# Nanobody recognition of PhoB

The target is the phosphate regulon transcriptional regulatory protein PhoB (SphR) from Euzebya.

Target sequence: MRVLVVDDEPDIRFIIGTSLQRWGYETAEATNAEEAYAICRDDPPDIMLLDVSMPGETGIELLDRLRADDLIPGPTALLSAAFPGQLAGVAADHGVVHLPKPFGLEDLEDLVADLASRVTG

Starting nanobody, numbered sequentially along the chain: QVQLVESGGGSVQAGGSLRLSCAASGSISSFEAVGWFRQAPGKEREGVAALYIRFGVPYYANSVKGRFTVSLDNAKNTVYLQMNSLKPEDTALYYCAADNKFWIYDPLRLDYDYWGQGTQVTVSA

Computed backbone of the complex, before any changes:
């Protein structure tokens, strides 16, 4: 089970990636939307964790572009700051889940396990 | 009961340095995070720096990045805040805090479980 982590902050990618590996997942990383798009096109993961607040193309804009190109790789979660009501509407519109920032390691573990349960072979 | 005691505060001229210490009555490495917070007179308490204990990853408020360094000495059961290039705006009562919850993205939240009494830092122009 391979999880793509898309986040522009190196320490966040390290924390999330290390935790995922410890829980038994393989990981891939992207530092921006362009890298994430290329991975989804060329070497798709099973699950994507997608930060909304990235410089340049946001996670929501990337998700729209992936959907338009039929490149959404599998179960996806949006990671966003602050306003769950705003994100809940956007997440529902895109058929994805959301995890509001800040969140704990236990919240992340539970979310990823739920996403993993949705993966269709 | 966990008790946190700050020390190392004092008066310094702008451009100077101070090192704050935070000692814990229990094992400090058992927490998920230790943070430094400050409150200037008439202002609200704000986060300054934190250390994610499990990962050894520091986090800094933008106002102190490049000037302040948070670190842990496990042998002494002490967290330090090294403050360099101090400015008058850094004048505040500085608190150490420890938290049992690991919060990704926002370790400078004000709802830490345990708090010290604070140590005063005064920076003269």
């Amino acid at each position: 089970m391979r999880v793509l982590v898309v986040d522009d902050e190196p320490d966040i990618r390290f924390i999330i990636g290390t935790s995922l590996q410890r829980w038994g997942y393989e990981t891939a990383e992207a530092t921006n939307a362009e890298e994430a798009y290329a991975i989804c096109r060329d070497d798709p993961p099973d699950i994507m964790l997608l930060d909304v607040s990235m410089p340049g193309e946001t996670g929501i804009e990337l998700l729209d572009r992936l959907r338009a190109d039929d490149l959404i790789p599998g179960p996806t979660a949006l990671l966003s700051a602050a306003f769950p009501g705003q994100l809940a509407g956007v997440a529902a519109d895109h058929g994805v889940v959301h995890l509001p920032k800040p969140f704990g390691l236990e919240d992340l573990e539970d979310l990823v396990a739920d996403l993993a349960s949705r993966v269709t072979g | 009961q966990v008790q946190l005691v700050e020390s190392g505060g004092g008066s310094v001229q702008a451009g100077g340095s101070l090192r704050l210490s935070c000692a814990a009555s229990g094992s400090i490495s058992s927490f998920e995070a230790v943070g430094w917070f400050r409150q200037a007179p008439g202002k609200e308490r704000e986060g300054v720096a934190a250390l994610y204990i499990r990962f050894g990853v520091p986090y800094y408020a933008n106002s102190v990045k490049g000037r302040f360094t948070v670190s842990l000495d496990n042998a002494k059961n002490t967290v330090y805040l090294q403050m360099n290039s101090l400015k008058p705006e850094d004048t505040a009562l500085y608190y150490c805090a420890a938290d049992n919850k690991f919060w990704i993205y926002d370790p400078l939240r004000l709802d830490y479980d345990y708090w010290g009494q604070g140590t005063q830092v005064t920076v003269s122009a």

Every structure here is computed, and every statement about binding is inferred from those models rather than measured.

## Side chains of CDR2 and CDR3

The first mutant changes tryptophan 103 to methionine and tyrosine 105 to alanine, and predicted binding is far weaker. In the parent's CDR3, Trp103 lies against the target's Pro102 and Phe103, while Tyr105 hydrogen-bonds to target Asp7 and touches Ile12, Lys101 and Phe103. Without these two aromatics, the model finds no reliable binding mode.

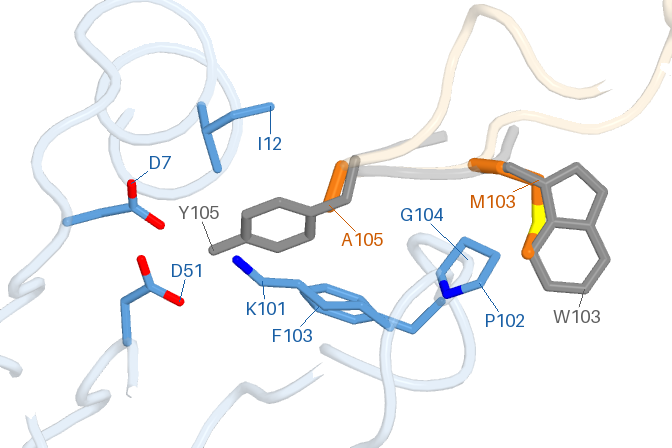
Tyrosine 105 to alanine and tryptophan 103 to methionine, with old side chains gray, new ones orange and target residues, including Asp7, Pro102 and Phe103, blue. These views use one predicted model apiece and draw its polar contacts as dashes; the description keeps to bonds found in a majority of the models.

Valine 57 to leucine with phenylalanine 102 to arginine is far inferior by the score. Val57, in CDR2, meets the target's Asp11, Phe14 and Ile15, and Phe102, in CDR3, meets its Ile15 and Leu105. Arginine may suit those nonpolar partners poorly, but the mutant's placement is uncertain and either edit could be responsible.

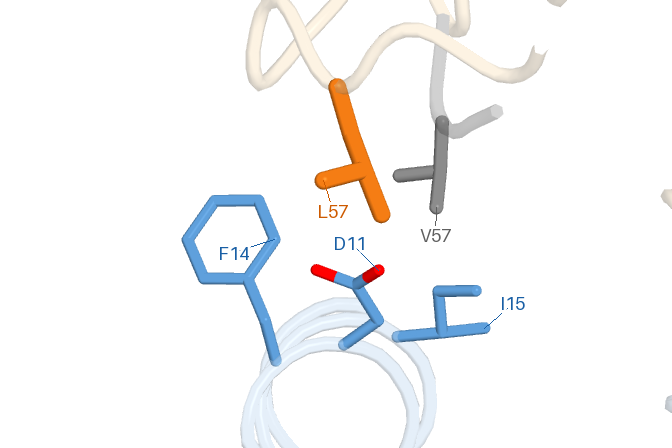
Valine 57 to leucine beside target Asp11, Phe14 and Ile15.

Changing aspartate 106 to proline and arginine 109 to asparagine is predicted to diminish binding sharply. The parent's Asp106 rests on target Pro102, whereas Arg109 has no lasting contact. No dependable complex emerges, perhaps because proline's restricted backbone reshapes CDR3.

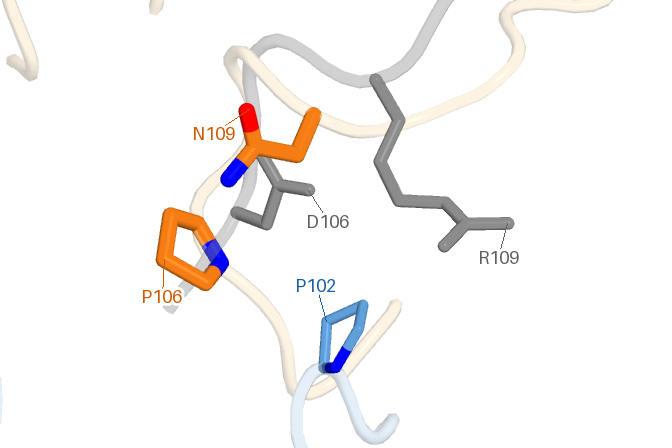
Aspartate 106 to proline and arginine 109 to asparagine, overlaid on the parent's pose with target Pro102.

Valine 57 to arginine, made alone, underperforms in silico and leaves the docking uncertain. Although target Asp11 offers an opposite charge, the neighboring Phe14 and Ile15 probably favor a nonpolar partner.

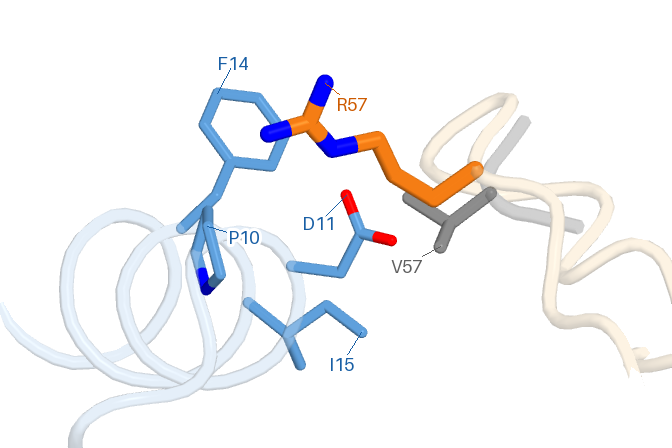
Valine 57 to arginine near target Pro10, Asp11, Phe14 and Ile15.

Tryptophan 103 to isoleucine with isoleucine 104 to threonine is computed to be highly unfavorable. The parent's Ile104 touches target Ile15 and Phe103 and forms a backbone hydrogen bond with the latter. Both edits shrink the nonpolar surface offered to that phenylalanine, which may explain why no convincing complex is modelled.

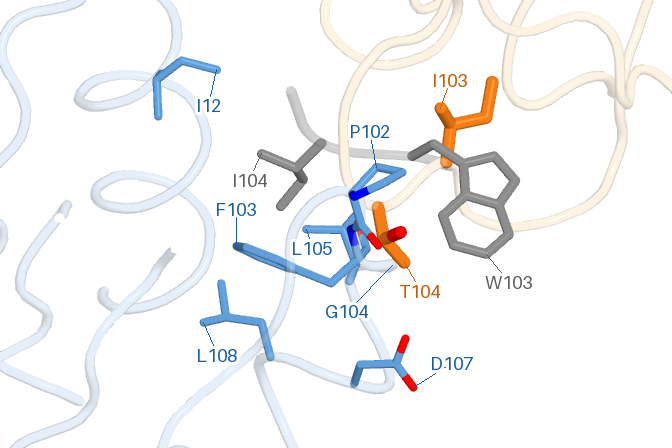
Tryptophan 103 to isoleucine and isoleucine 104 to threonine, overlaid on the parent's pose near target Ile12, Pro102 and Phe103.

With phenylalanine 55 to tyrosine and phenylalanine 102 to tryptophan, predicted binding is much weaker. Phe55, in CDR2, covers the target's Phe14, Ile15, Thr18 and Leu105, sharing Ile15 and Leu105 with the binder's Phe102. Enlarging both rings may crowd this patch, though the mutant's pose is too uncertain to tell. The starting design remains the parent.

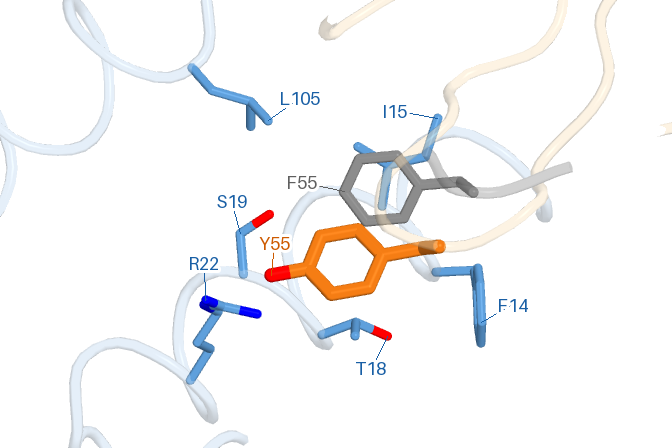
Phenylalanine 55 to tyrosine among target Phe14, Ile15, Thr18, Ser19, Arg22 and Leu105.

## Between the target's helix and loop

Isoleucine 104 to leucine with aspartate 106 to tyrosine is predicted to boost binding, and both edits are carried forward. Leu104 retains the old contacts and backbone bond and also reaches Ile12 and Ile16 in the target's helix. Tyr106 adds the target loop's Lys101 to the existing Pro102 contact. Leucine branches farther from the backbone, and a ring can lie along lysine's hydrocarbon stem, so either may contribute.

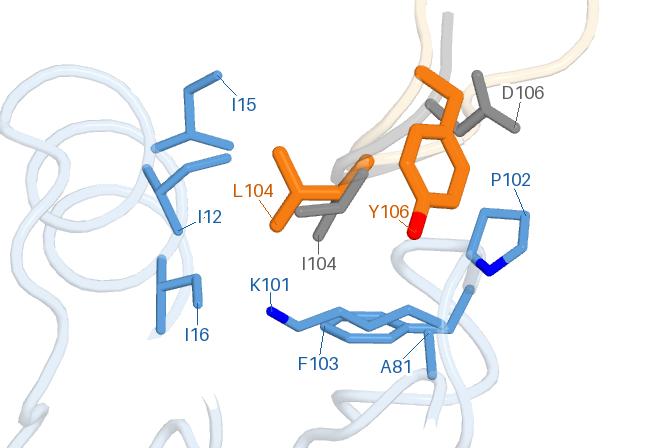
Isoleucine 104 to leucine and aspartate 106 to tyrosine with target Ile12, Ile15, Ile16, Lys101, Pro102 and Phe103.

Valine 57 to phenylalanine is inferior to this new parent by the score. The ring meets the same target residues as valine, Asp11, Phe14 and Ile15, so the contacts leave the decline unexplained.

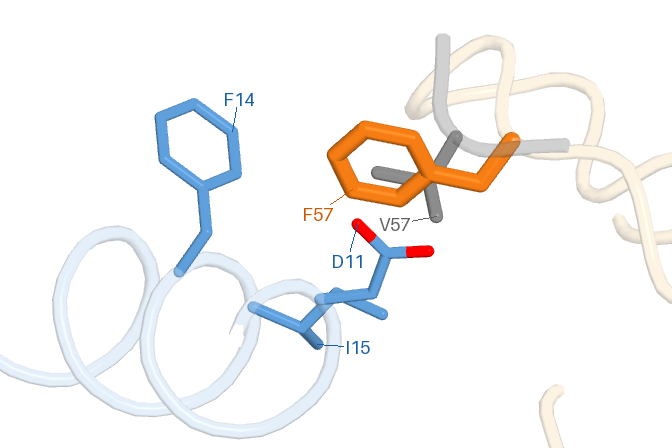
Valine 57 to phenylalanine against target Asp11, Phe14 and Ile15.

Leucine 104 to lysine with tyrosine 106 to leucine underperforms badly in silico and yields no trustworthy pose. Lysine would bring a charge among the target's three isoleucines and Phe103, a likely penalty, while position 106 loses the ring that lay against target Lys101 and Pro102.

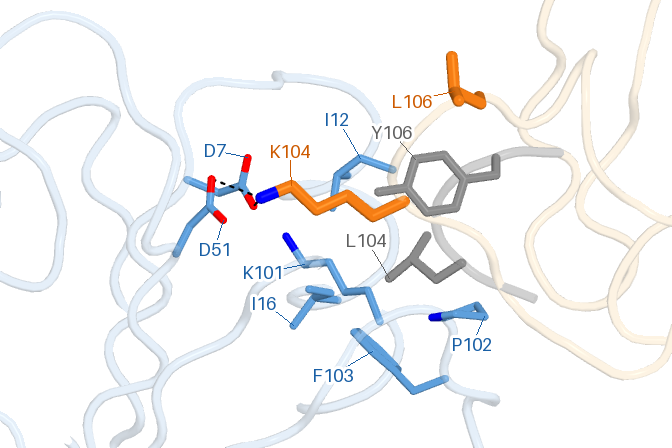
Leucine 104 to lysine and tyrosine 106 to leucine near target Ile12, Ile16, Lys101, Pro102 and Phe103.

Phenylalanine 102 to leucine is computed to be favorable and enters the parent. The residue gives up target Ile15, still touches target Leu105 and gains a backbone hydrogen bond to it. The binder's Tyr105 also settles against target Asp7. A smaller side chain may let CDR3 seat itself more closely.

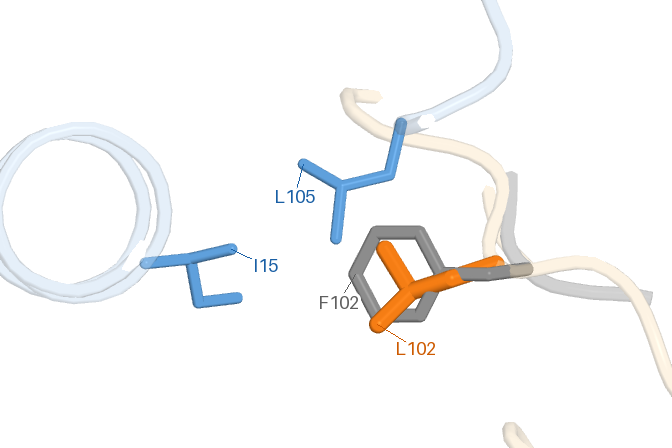
Phenylalanine 102 to leucine beside target Ile15 and Leu105.

Phenylalanine 55 to tyrosine with tyrosine 105 to tryptophan is predicted to diminish binding greatly. Tyr55 gains hydrogen bonds to target Ser19 and Arg22 but leaves Leu105. Trp105 retains target Ile12, Lys101 and Phe103 but loses Asp7 entirely. New hydrogen bonds evidently do not guarantee a better design.

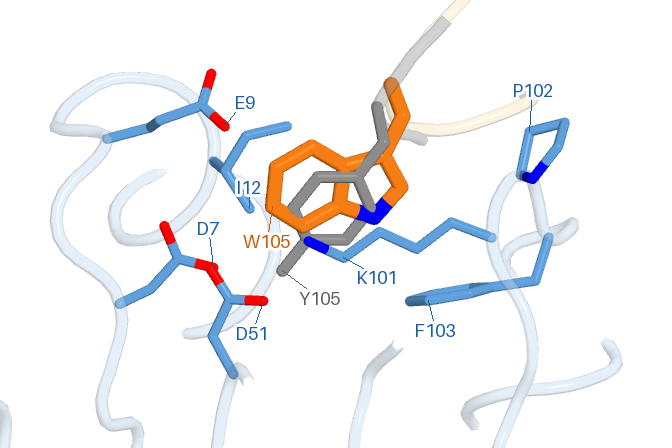
Tyrosine 105 to tryptophan among target Asp7, Glu9, Ile12, Lys101 and Phe103.

## The Asp11 and Leu105 flanks

Valine 57 to phenylalanine, now with proline 58 to lysine, outperforms the parent in silico and replaces it. Phe57 keeps valine's three partners, and Lys58 makes no persistent contact where proline grazed target Asp11. The binder's Tyr59 now touches and hydrogen-bonds to Asp11, while target Leu105 trades contact with Phe55 for contact with Leu104. Removing proline may free CDR2 to adjust. However, position 102 has also changed since Phe57 was tested alone, so Lys58 cannot take sole credit.

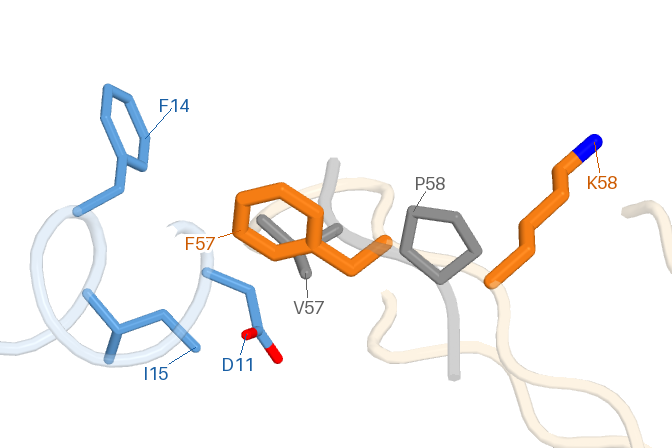
Valine 57 to phenylalanine and proline 58 to lysine with target Asp11, Phe14 and Ile15.

Predicted binding is far weaker after tyrosine 105 to serine and tyrosine 106 to glutamate. The parent's rings together cover target Asp7, Glu9, Ile12 and Lys101 through Phe103. Serine keeps a hydroxyl but lacks tyrosine's reach, and glutamate brings negative charge toward an already acidic region. The model cannot place this mutant reliably.

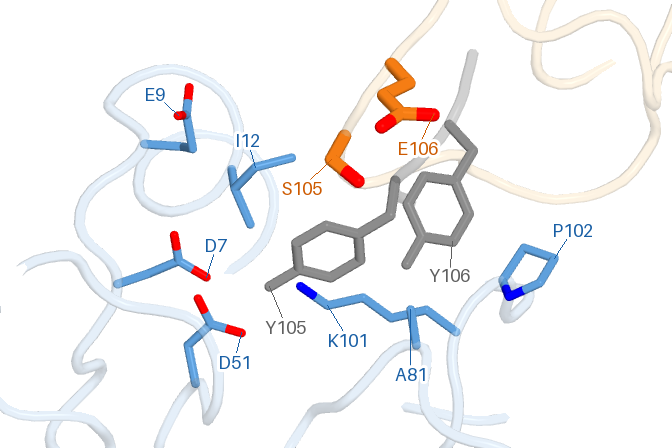
Tyrosine 105 to serine and tyrosine 106 to glutamate near target Asp7, Glu9, Lys101 and Pro102.

Phenylalanine 57 to isoleucine with leucine 102 to phenylalanine is computed to be unfavorable. Ile57 loses target Phe14, Tyr59 loses its hydrogen bond to target Asp11, and Leu104 leaves target Ile12. Phe102 touches target Ile15 and Leu105 and keeps the backbone bond, which therefore does not require leucine.

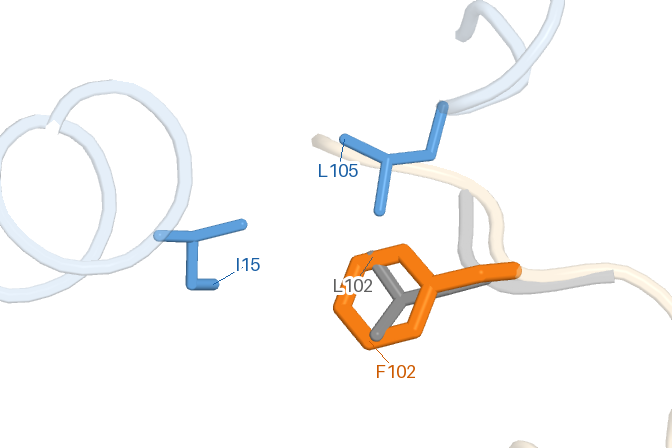
Leucine 102 to phenylalanine beside target Ile15 and Leu105.

Arginine 54 to phenylalanine with tryptophan 103 to leucine is inferior by the score. The first edit removes a positive charge near target Arg22 without adding a stable contact. Leu103 retains target Pro102 and Phe103 but misses Gly104, which tryptophan reaches in this parent. The binder's Leu102 also loses its backbone bond. These losses may outweigh both the relieved repulsion and a new salt bridge from binder Lys101 to target Glu106.

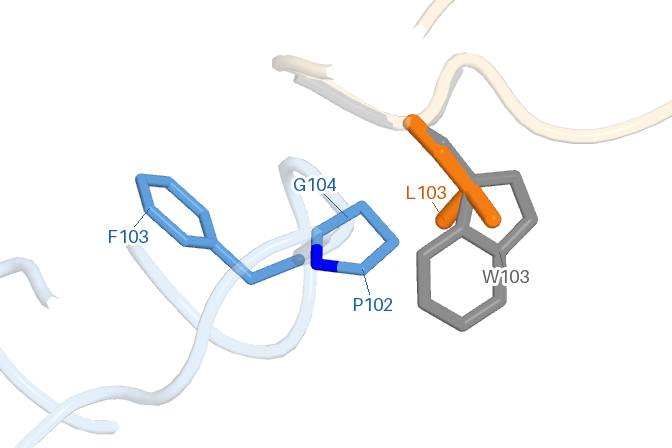
Tryptophan 103 to leucine against target Pro102, Phe103 and Gly104.

## Around the target's Asp7

Tyrosine 105 to tryptophan, on its own, underperforms by a wide margin in silico. The indole still touches target Ile12, Lys101 and Phe103, but hydrogen-bonds to Glu9 instead of Asp7, and the binder's Leu104 loses target Leu105. This suggests that the site suits tyrosine's shape and hydroxyl position specifically.

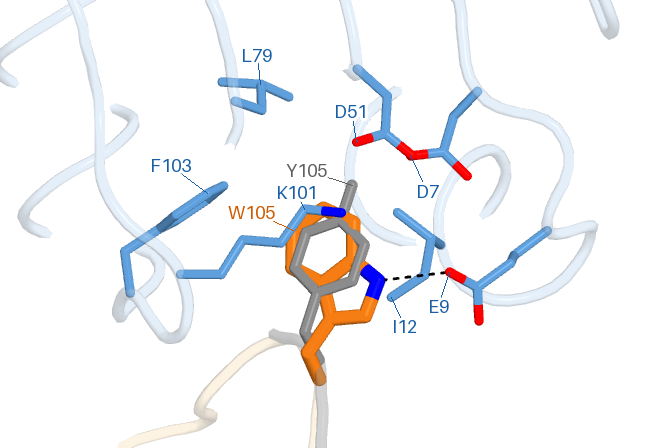
Tyrosine 105 to tryptophan with target Asp7, Glu9, Ile12, Lys101 and Phe103.

Pairing tyrosine 105 to tryptophan with tyrosine 106 to phenylalanine also gives weaker predicted binding than the parent, though the drop is smaller. Trp105 again exchanges target Asp7 for Glu9, Leu104 again loses target Leu105, and Phe106 keeps target Lys101 and Pro102. The contacts do not explain the milder loss.

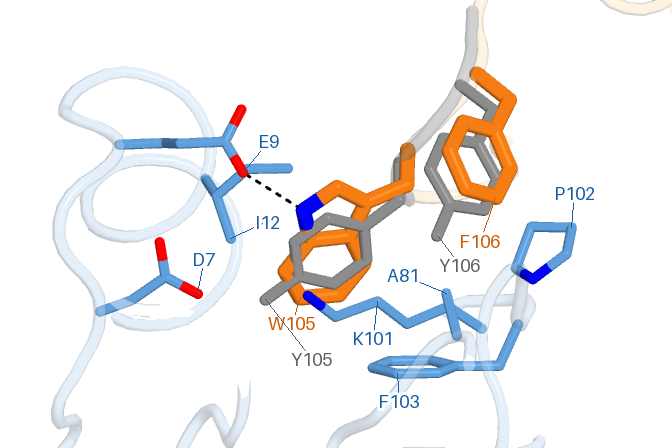
Tyrosine 105 to tryptophan and tyrosine 106 to phenylalanine near target Asp7, Glu9, Lys101 and Pro102.

Leucine 104 to tryptophan with tyrosine 105 to glutamate is computed to be strongly unfavorable, and no credible pose results. Tryptophan may overfill leucine's niche among target Ile12, Ile15, Ile16, Phe103 and Leu105, while glutamate would face the like charges of Asp7 and Glu9.

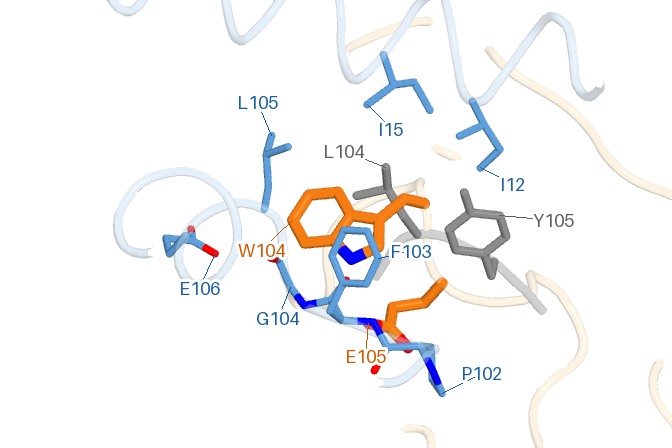
Leucine 104 to tryptophan and tyrosine 105 to glutamate, overlaid on the parent's pose near target Ile12, Ile15, Phe103 and Leu105.

## The interface as a whole

The best design carries Phe57, Lys58, Leu102, Leu104 and Tyr106. Its interface is modelled with confidence, and its predicted binding is far stronger than that of the starting nanobody.

Final sequence: QVQLVESGGGSVQAGGSLRLSCAASGSISSFEAVGWFRQAPGKEREGVAALYIRFGFKYYANSVKGRFTVSLDNAKNTVYLQMNSLKPEDTALYYCAADNKLWLYYPLRLDYDYWGQGTQVTVSA

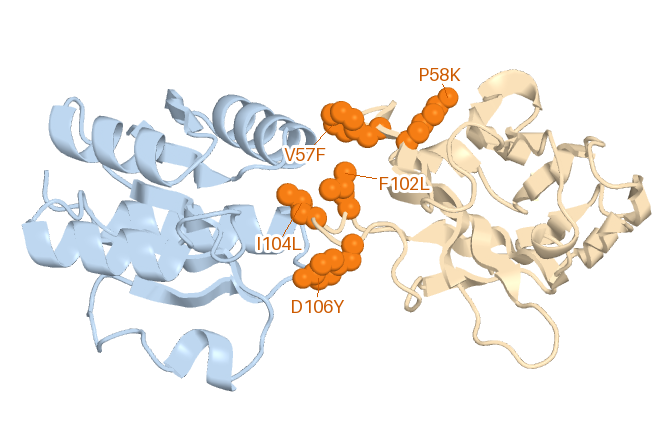
The final complex, with the target pale blue, the binder pale orange and side chains that differ from the start as orange spheres.

The predictions favor a binder that covers PhoB's nonpolar surface from the Ile12–Ile16 helix to the Pro102–Leu105 stretch, with hydrogen bonds to Asp7, Asp11 and the backbone of Phe103 and Leu105. In CDR3, they favor leucine at 102 and 104, tryptophan at 103, an aromatic ring at 106 and, most clearly, tyrosine at 105. In CDR2, Tyr52, Phe55 and Phe57 cover the target's helix and Tyr59 bonds to its Asp11, with Phe57 favored only alongside Lys58 and Leu102.

The single edits to avoid are arginine at 57 and tryptophan at 105. Paired edits argue more tentatively against charges at 102, 104 and 105, extra bulk at 102 and 104, tyrosine at 55, proline at 106, and smaller side chains in place of the rings at 103, 105 and 106.